Engineer: The target is a non-specific serine/threonine protein kinase from Lactuca, possibly just one domain of it, and the binder is a nanobody.

Target sequence: MEMDMTPHENRDKSVGPIPSELGKLKSLTDFKVNNNQISGSIPPEFGNLTQLQRLDMSSNHLIGEIPKEFGKMKRVLYLSLAANQLSDGIPLKLGFCELLEVLDISKNRLNGSIPGSIGQ

Starting nanobody: EVQLQASGGGLVQAGGSLRLSCAASGRIIPSSVIAWFRQAPGKEREFVTAILLANGRTSYTDSVKGRFTISRDNAKNTVYLEMNSLKPEDTAVYYCATVQTYRRDRLADLDYYKYWGQGTQVTVSS

This is the structural model for those sequences.
Amino acid sequence: MEMDMTPHENRDKSVGPIPSELGKLKSLTDFKVNNNQISGSIPPEFGNLTQLQRLDMSSNHLIGEIPKEFGKMKRVLYLSLAANQLSDGIPLKLGFCELLEVLDISKNRLNGSIPGSIGQ
Amino acid sequence: EVQLQASGGGLVQAGGSLRLSCAASGRIIPSSVIAWFRQAPGKEREFVTAILLANGRTSYTDSVKGRFTISRDNAKNTVYLEMNSLKPEDTAVYYCATVQTYRRDRLADLDYYKYWGQGTQVTVSS
């Protein structure tokens, strides 16, 4: 099952938080909500989407930490959370995401998230 | 920005070992890749190995597999290259480089990396 909510010429940008109930859609393979105005934190329940191959939440207003539960997504090939306001007080552990081809979490507030190099 | 400092080079006999360090300062994030490249005299800079900081996944050029091991210490923002069974063909200036996005199919591309350290010389005598 694929879910693509990216805006294009016939659709307004999405707002508001990502509903945690979407983490119950266990057949989901693709989740794209990039280039919207989505806010709030990333639901940890998305770690339950063990069939997920592509997750793109980039270019939104997401806040908070990247959930440690994302390490459960063992089939993920593409993971982008770039261009949000995410923070990380401890290193993200993606050791169980061994199939990754792309990981992009740039342009967030994660600069200095590794101990001894935290910025501002 | 990011500053990288490579160290640990030196002169060693064939069959010997060296450990290089790449100390990073500045904005390192979990999706950052740290890679080693090398440049022998008269040759182009070439990919050696890379590590994804988030999960420790590694990639190696074929000529160093089984002899070189890349590892990380995220607490110190430092990456290490253990070079064993060194050959005269490994003689080069070794550079570390980094980028904040992981793309597996771009790891060997010089233009993929945004920040580069100064090199450290490794010389393997026969």
């Amino acid at each position: 099952m694929e879910m693509d909510m990216t805006p294009h010429e016939n659709r307004d940008k999405s707002v508001g938080p990502i509903p945690s109930e979407l983490g119950k859609l266990k057949s989901l393979t693709d989740f794209k909500v990039n280039n919207n105005q989505i806010s709030g934190s990333i639901p940890p329940e998305f770690g339950n989407l063990t069939q997920l191959q592509r997750l793109d939440m980039s270019s939104n207003h997401l806040i908070g930490e990247i959930p440690k539960e994302f390490g459960k997504m063992k089939r993920v090939l593409y993971l982008s959370l770039a261009a949000n306001q995410l923070s990380d007080g401890i290193p993200l552990k993606l050791g169980f995401c061994e199939l990754l081809e792309v990981l992009d979490i740039s342009k967030n507030r994660l600069n200095g998230s590794i101990p001894g190099s935290i910025g501002q | 920005e990011v500053q990288l400092q490579a160290s640990g080079g030196g002169l060693v006999q064939a069959g010997g070992s060296l450990r290089l360090s790449c100390a990073a300062s500045g904005r390192i994030i979990p999706s950052s890749v740290i890679a080693w490249f090398r440049q022998a005299p008269g040759k182009e800079r070439e990919f050696v190995t890379a590590i994804l900081l988030a999960n420790g996944r590694t990639s190696y050029t074929d000529s160093v597999k089984g002899r070189f091991t890349i590892s990380r210490d995220n607490a110190k923002n430092t990456v290490y290259l253990e070079m064993n069974s060194l050959k005269p063909e490994d003689t080069a200036v070794y550079y570390c480089a980094t980028v904040q996005t992981y793309r597996r199919d771009r790891l060997a591309d010089l233009d993929y990396y945004k920040y580069w350290g100064q090199g450290t010389q490794v010389t393997v005598s026969s």

What is the site like?

Analyst: Every structure and outcome here is a computed prediction, with no experimental measurement behind it. The site includes a short target strand, Val102 to Asp104, helical residues Leu94 and Gly95, and loops carrying hydrophobic residues such as Ile90, Ile105 and Ile114. Numbering runs sequentially along each chain, without an antibody scheme.

The binder's CDR1 loop starts against target Ile105 and Ile114, CDR2 sits by target Gly95, and CDR3 makes backbone hydrogen bonds with target Glu101 and Leu103. Each candidate is compared with the template, meaning the best design so far.

Engineer: With Pro30 to Ile in CDR1, does the binder attach better?

Analyst: No, it is predicted to attach less well. Isoleucine keeps proline's contact with target Ile105 and adds Ile90, but its binder neighbours Ile29 and Ser31 lose some packing. The extra bulk may unsettle the loop.

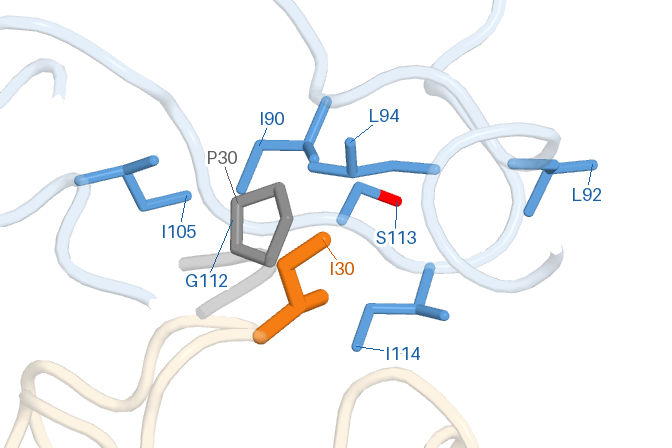
Pro30 to Ile near target Ile90 and Ile105, with the old side chain gray, the new one orange and target residues blue. These views use one predicted model apiece and draw its polar contacts as dashes; only those that persist from model to model count as bonds in the text.

Engineer: Should I prioritize Ser31 to Thr, next along CDR1?

Analyst: No, predicted binding falls sharply. Serine rests against target Leu103 and Ile105 and hydrogen-bonds to the Ile105 backbone. With threonine, the binder cannot be placed reliably. Branching close to the backbone may fit poorly, but there are no dependable contacts to confirm that.

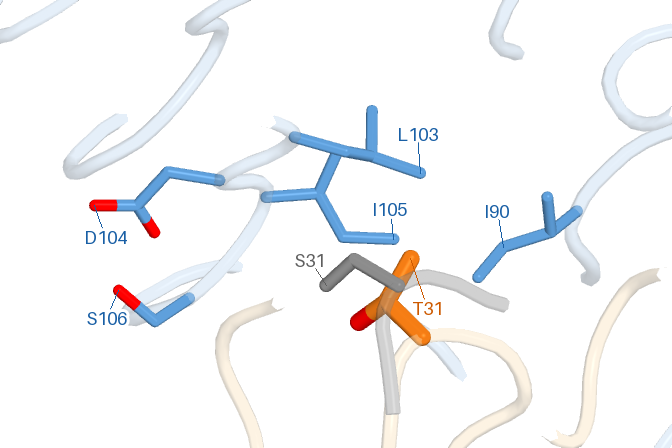
Ser31 to Thr, with target Leu103, Asp104 and Ile105.

Engineer: How does Ala54 to Pro in CDR2 stack up against the template?

Analyst: Behind it in predicted binding. Alanine only grazes target Leu92 and Leu103. Proline reaches target Leu94, but the binder shifts, and its Ile29 loses target Ile105, Ser106 and Leu110. Proline's constrained backbone may force that rearrangement.

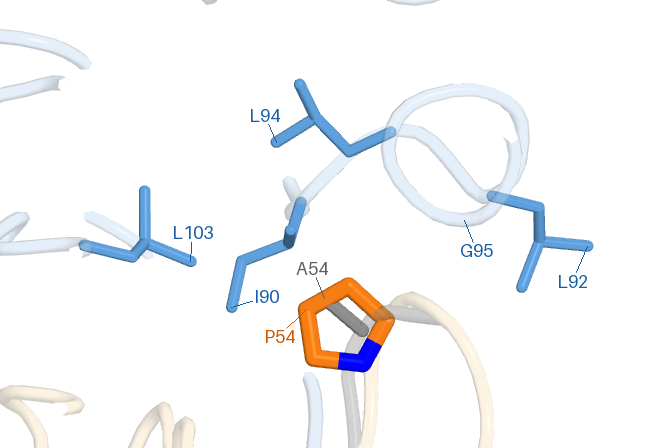
Ala54 to Pro, with target Leu92, Leu94 and Leu103.

Engineer: Which binds more tightly, the template or Arg27 to Ser in CDR1?

Analyst: Neither; the predictions look equivalent. Arginine merely brushes target Gly112, and serine makes no lasting contact, so there seems little to lose here. The template stays.

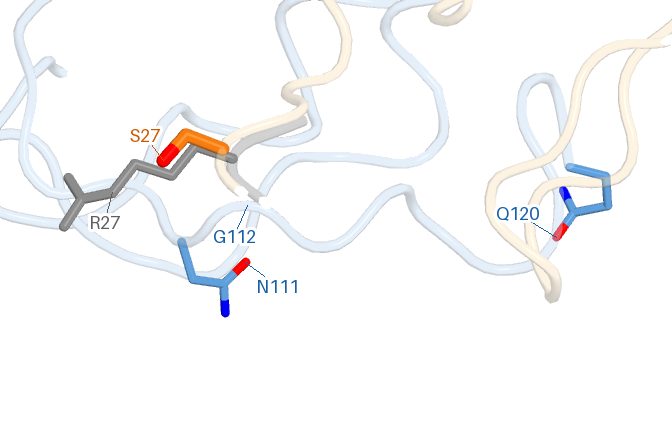
Arg27 to Ser, with target Asn111 and Gly112.

Engineer: How do you rate Thr101 to Val in CDR3?

Analyst: It is predicted to outperform the template, and it is carried forward. Valine replaces threonine's hydroxyl with a methyl, giving up a hydrogen bond to target Asp104 while still lying against it. Binder Arg27 gains a bond to the target Asn108 backbone, and framework Asn74 meets target Pro115 and Gly116, though some packing elsewhere goes. Perhaps the old bond scarcely repaid the cost of stripping water from the hydroxyl.

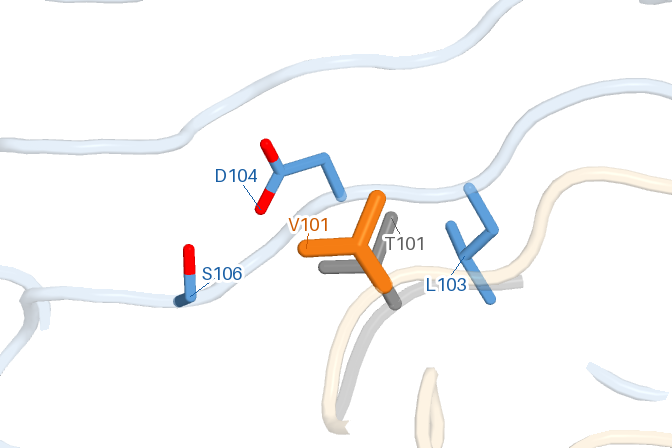
Thr101 to Val, with target Leu103, Asp104 and Ser106.

Engineer: What happens if I introduce Ala54 to Leu?

Analyst: Predicted binding increases, and this becomes the template. Where alanine only skims the surface, leucine settles against target Leu94, Gly95 and Pro115, and binder Asn55 gains a hydrogen bond to the Gly95 backbone. Leucine probably fills a hydrophobic space without proline's backbone constraint.

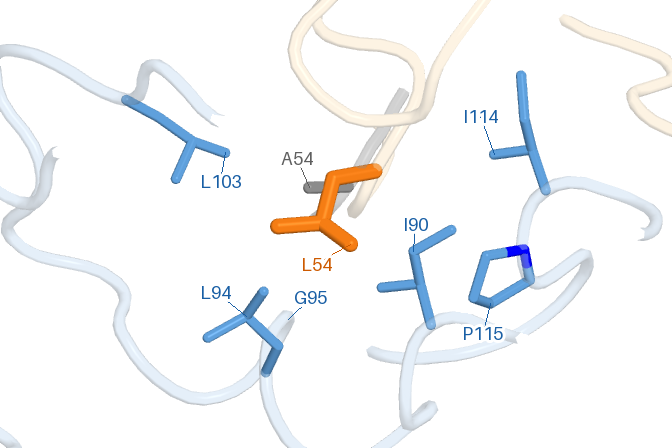
Ala54 to Leu, with target Leu94, Gly95 and Pro115.

Engineer: Does Gly56 to Asp in CDR2 make the binder attach better?

Analyst: No, it is modelled to attach about as before, so glycine stays. Either residue makes only glancing contact with target Gln120. Binder Asn74 loses its hold on target Ile114 and Pro115 at no evident cost.

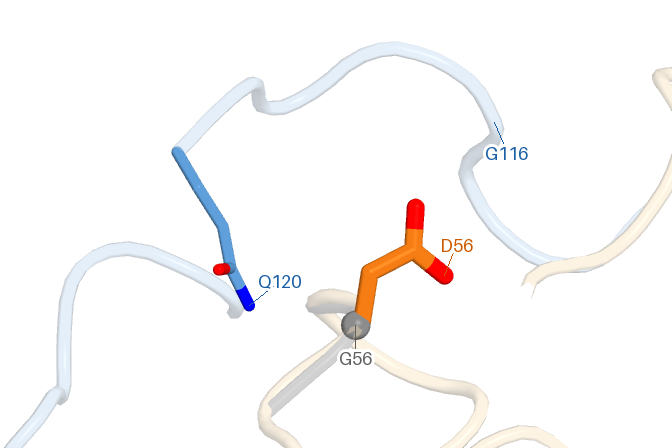
Gly56 to Asp, with target Gly116 and Gln120.

Engineer: Does Ile28 to Met in CDR1 deserve priority?

Analyst: Not particularly; expected binding is unchanged. Isoleucine leans on target Ile114, whereas the more flexible methionine just brushes it and Gly112. That packing seems to contribute little, and the template stands.

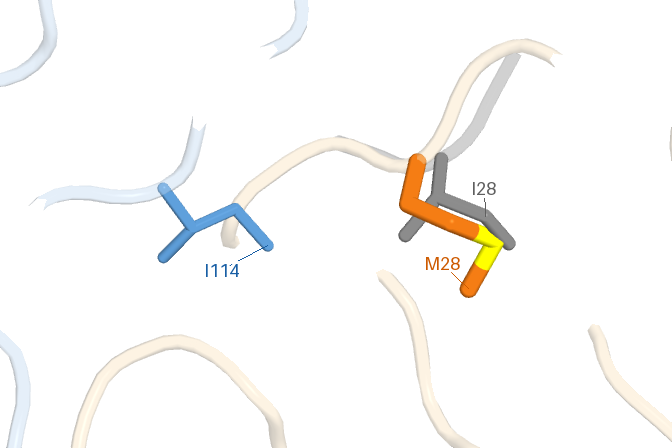
Ile28 to Met, with target Ile114.

Engineer: Where does Ser31 to Glu stand against the template?

Analyst: Behind it, by prediction. Serine in this template contacts target Leu103. Glutamate adds target Ile105 but brings a negative charge near Asp104, while binder Ile29 loses target Ile105 and Ser106. Both repulsion and crowding are plausible causes.

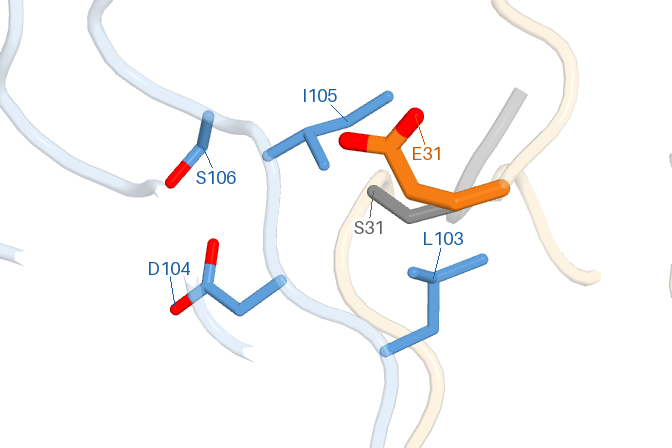
Ser31 to Glu, with target Leu103, Asp104 and Ile105.

Engineer: Between Ser31 to Trp and the template, which binds more tightly?

Analyst: The template is predicted to. The large ring extends beyond target Leu103 to Ile90, Ile105 and Leu110. However, binder Ile29 again loses its partners, and binder Tyr102 loses target Leu100. The added packing seems to come at the expense of the existing fit.

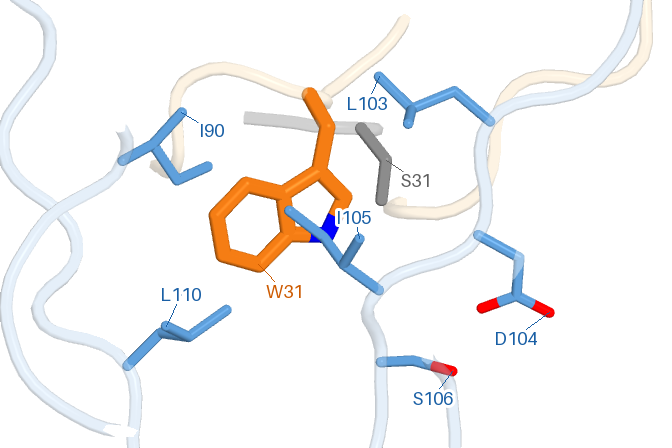
Ser31 to Trp, with target Ile90, Leu103, Ile105 and Leu110.

Engineer: What is your assessment of Asp111 to Gly in CDR3?

Analyst: It probably matches the template in computed binding. Neither residue stays in touch with the target, so removing the charge changes little at the interface. The mutation is not kept.

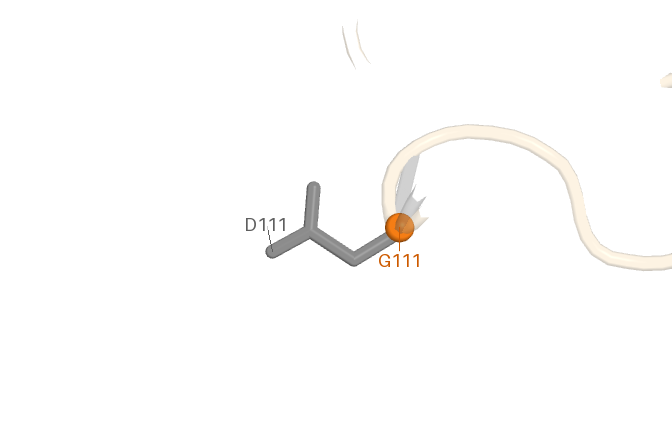
Asp111 to Gly, with no target residue near enough to draw.

Engineer: Suppose I introduce Leu52 to Ala in CDR2. What happens to binding?

Analyst: It is expected to decrease. Neither side chain has a steady target partner, yet binder Asn55 loses target Gly95, and binder Arg57 loses its bond to the target Leu100 backbone. Leucine may support the loop shape that positions them.

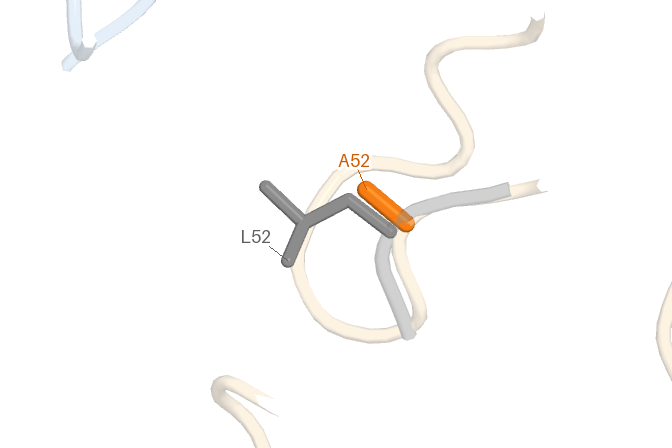
Leu52 to Ala, with no target residue within drawing range.

Engineer: Does the binder attach better after Ser31 to Tyr?

Analyst: No, less well in the prediction. Tyrosine adds target Ile90 and Ile105 to serine's Leu103 contact, and binder Arg103 gains a salt bridge with target Asp104. But binder Ile29 and Tyr102 suffer the same losses as with tryptophan. Taken together, the substitutions suggest that this spot poorly accommodates anything bulkier than serine.

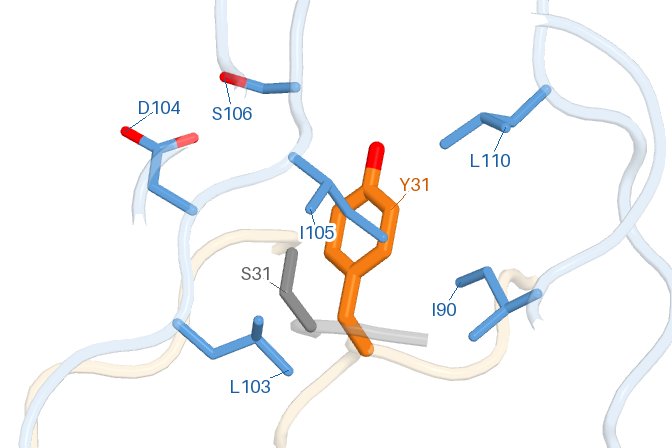
Ser31 to Tyr, with target Ile90, Leu103 and Ile105.

Engineer: Should Leu54 to Gly be high on my list?

Analyst: No, computed binding drops a great deal. Leucine's snug fit against target Leu94, Gly95 and Pro115 gives way to faint contact around Ile114 to Gly116, and binder Asn55 loses its hydrogen bond. Glycine likely empties the hydrophobic space and loosens the loop.

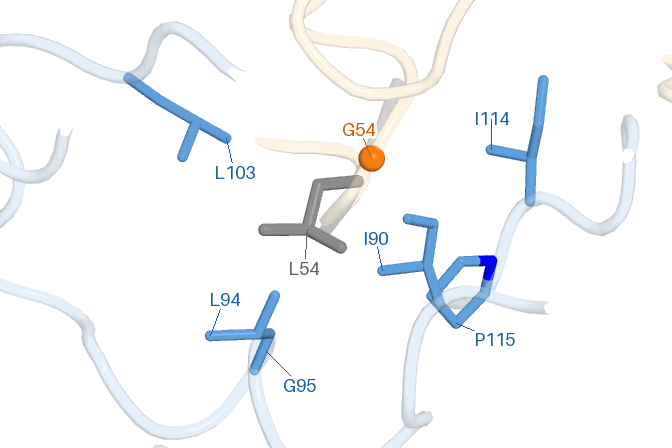
Leu54 to Gly, with target Leu94, Gly95 and Pro115.

Engineer: How does Ile29 to Thr in CDR1 measure up?

Analyst: Roughly level in predicted binding, so isoleucine stays. Threonine gives up target Ile105 and Ser106 and only grazes Ile114, while binder Ser31 picks up target Ile105. That may compensate, but it also warns against blaming the earlier setbacks on binder Ile29's lost contacts alone.

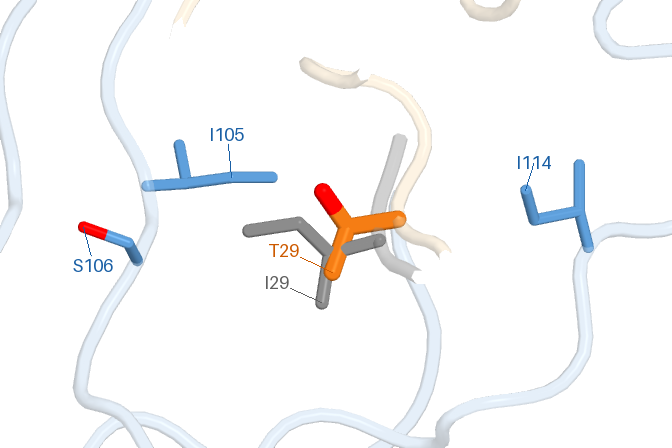
Ile29 to Thr, with target Ile105, Ser106 and Ile114.

Engineer: Which holds the target more tightly, the Gly56 to Asn candidate or the template?

Analyst: They are predicted to be equivalent, and the template is unchanged. Glycine's slight contact with target Gln120 disappears, and asparagine finds no stable partner. Binder Leu53 and Asn74 lose contacts around target Ile114 and Pro115, suggesting that those are dispensable.

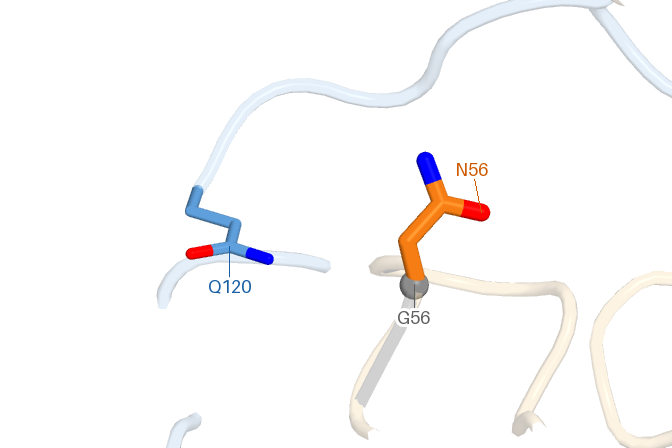
Gly56 to Asn, with target Gln120.

Engineer: How would you evaluate Arg104 to Lys in CDR3?

Analyst: It is expected to match the template, so arginine remains. Lysine loses the salt bridge to target Glu101 but preserves the packing and backbone hydrogen bond with it. Those may matter more than the charge pairing.

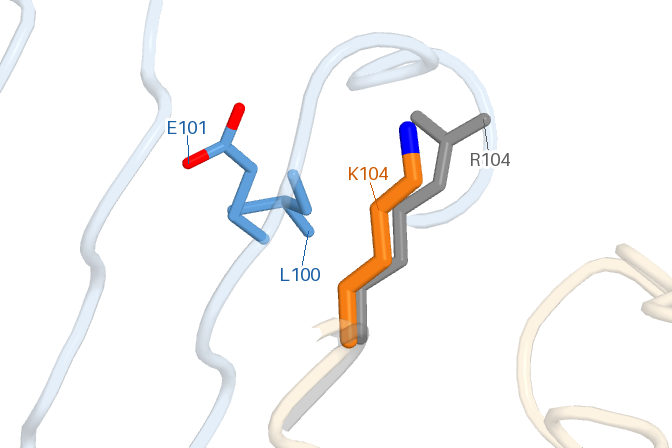
Arg104 to Lys, with target Leu100 and Glu101.

Engineer: What does Pro30 to Ala do to binding?

Analyst: Modelled binding increases, and the mutation is kept. Proline touches target Ile90, Ile105, Ile114 and Pro115, while alanine retains only Ile90, so the contacts don't explain the gain. Since isoleucine fares worse here, a small side chain may let CDR1 settle more comfortably.

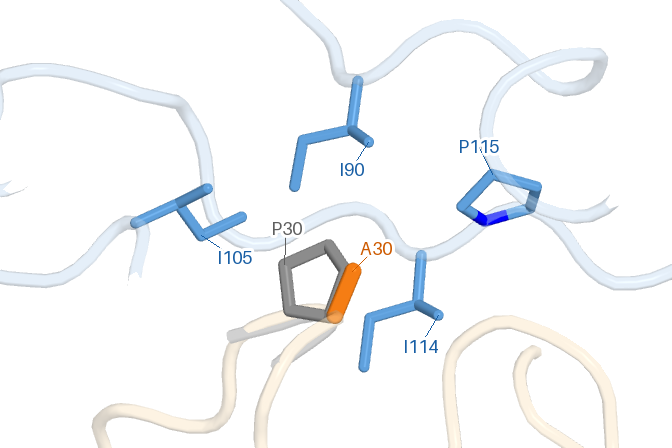
Pro30 to Ala, with target Ile90, Ile105, Ile114 and Pro115.

Engineer: Which design is best overall?

Analyst: The one combining Thr101 to Val, Ala54 to Leu and Pro30 to Ala. It is predicted to bind far better than the starting nanobody, and its interface is modelled with confidence.

Final sequence: EVQLQASGGGLVQAGGSLRLSCAASGRIIASSVIAWFRQAPGKEREFVTAILLLNGRTSYTDSVKGRFTISRDNAKNTVYLEMNSLKPEDTAVYYCATVQVYRRDRLADLDYYKYWGQGTQVTVSS

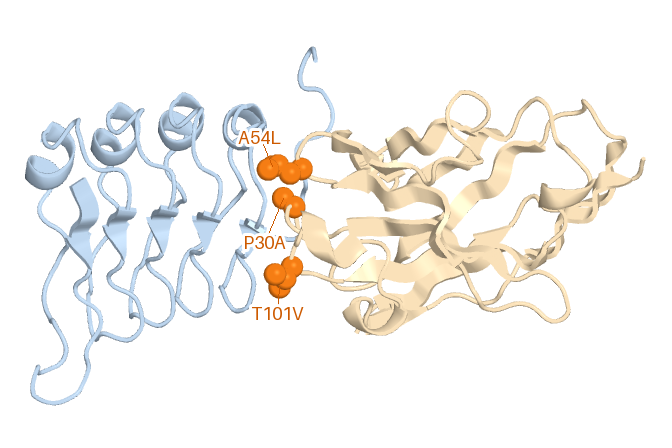
The whole final complex, with the target pale blue, the binder pale orange and side chains that differ from the start as orange spheres.

Engineer: So what does this target want from a binder?

Analyst: The predictions favor a CDR3 that pairs with the target's backbone, with hydrophobic packing alongside. Binder Tyr102 bonds to target Leu103, and binder Arg104, where lysine also serves, bonds to target Glu101. In CDR2, Asn55 and Arg57 bond to the backbone of target Gly95 and Leu100. The roles of binder Tyr102, Asn55 and Arg57 rest on contacts alone, since no candidate changes them.

For side chains, they favor leucine at binder position 54, against target Leu94, Gly95 and Leu103, with binder Leu52 retained as likely loop support. They also prefer valine to threonine at binder position 101, and small residues in CDR1, namely Ala30 and Ser31. Binder positions 27, 28, 29, 56 and 111 tolerate the mutations tried without benefiting.

In the binder, the predictions argue against glycine or proline at 54, alanine at 52, isoleucine at 30, and threonine, glutamate or large aromatics at 31. Added hydrophobic bulk appears to pay at 54, whereas at 30 and 31 it can touch more of the target and still weaken predicted binding.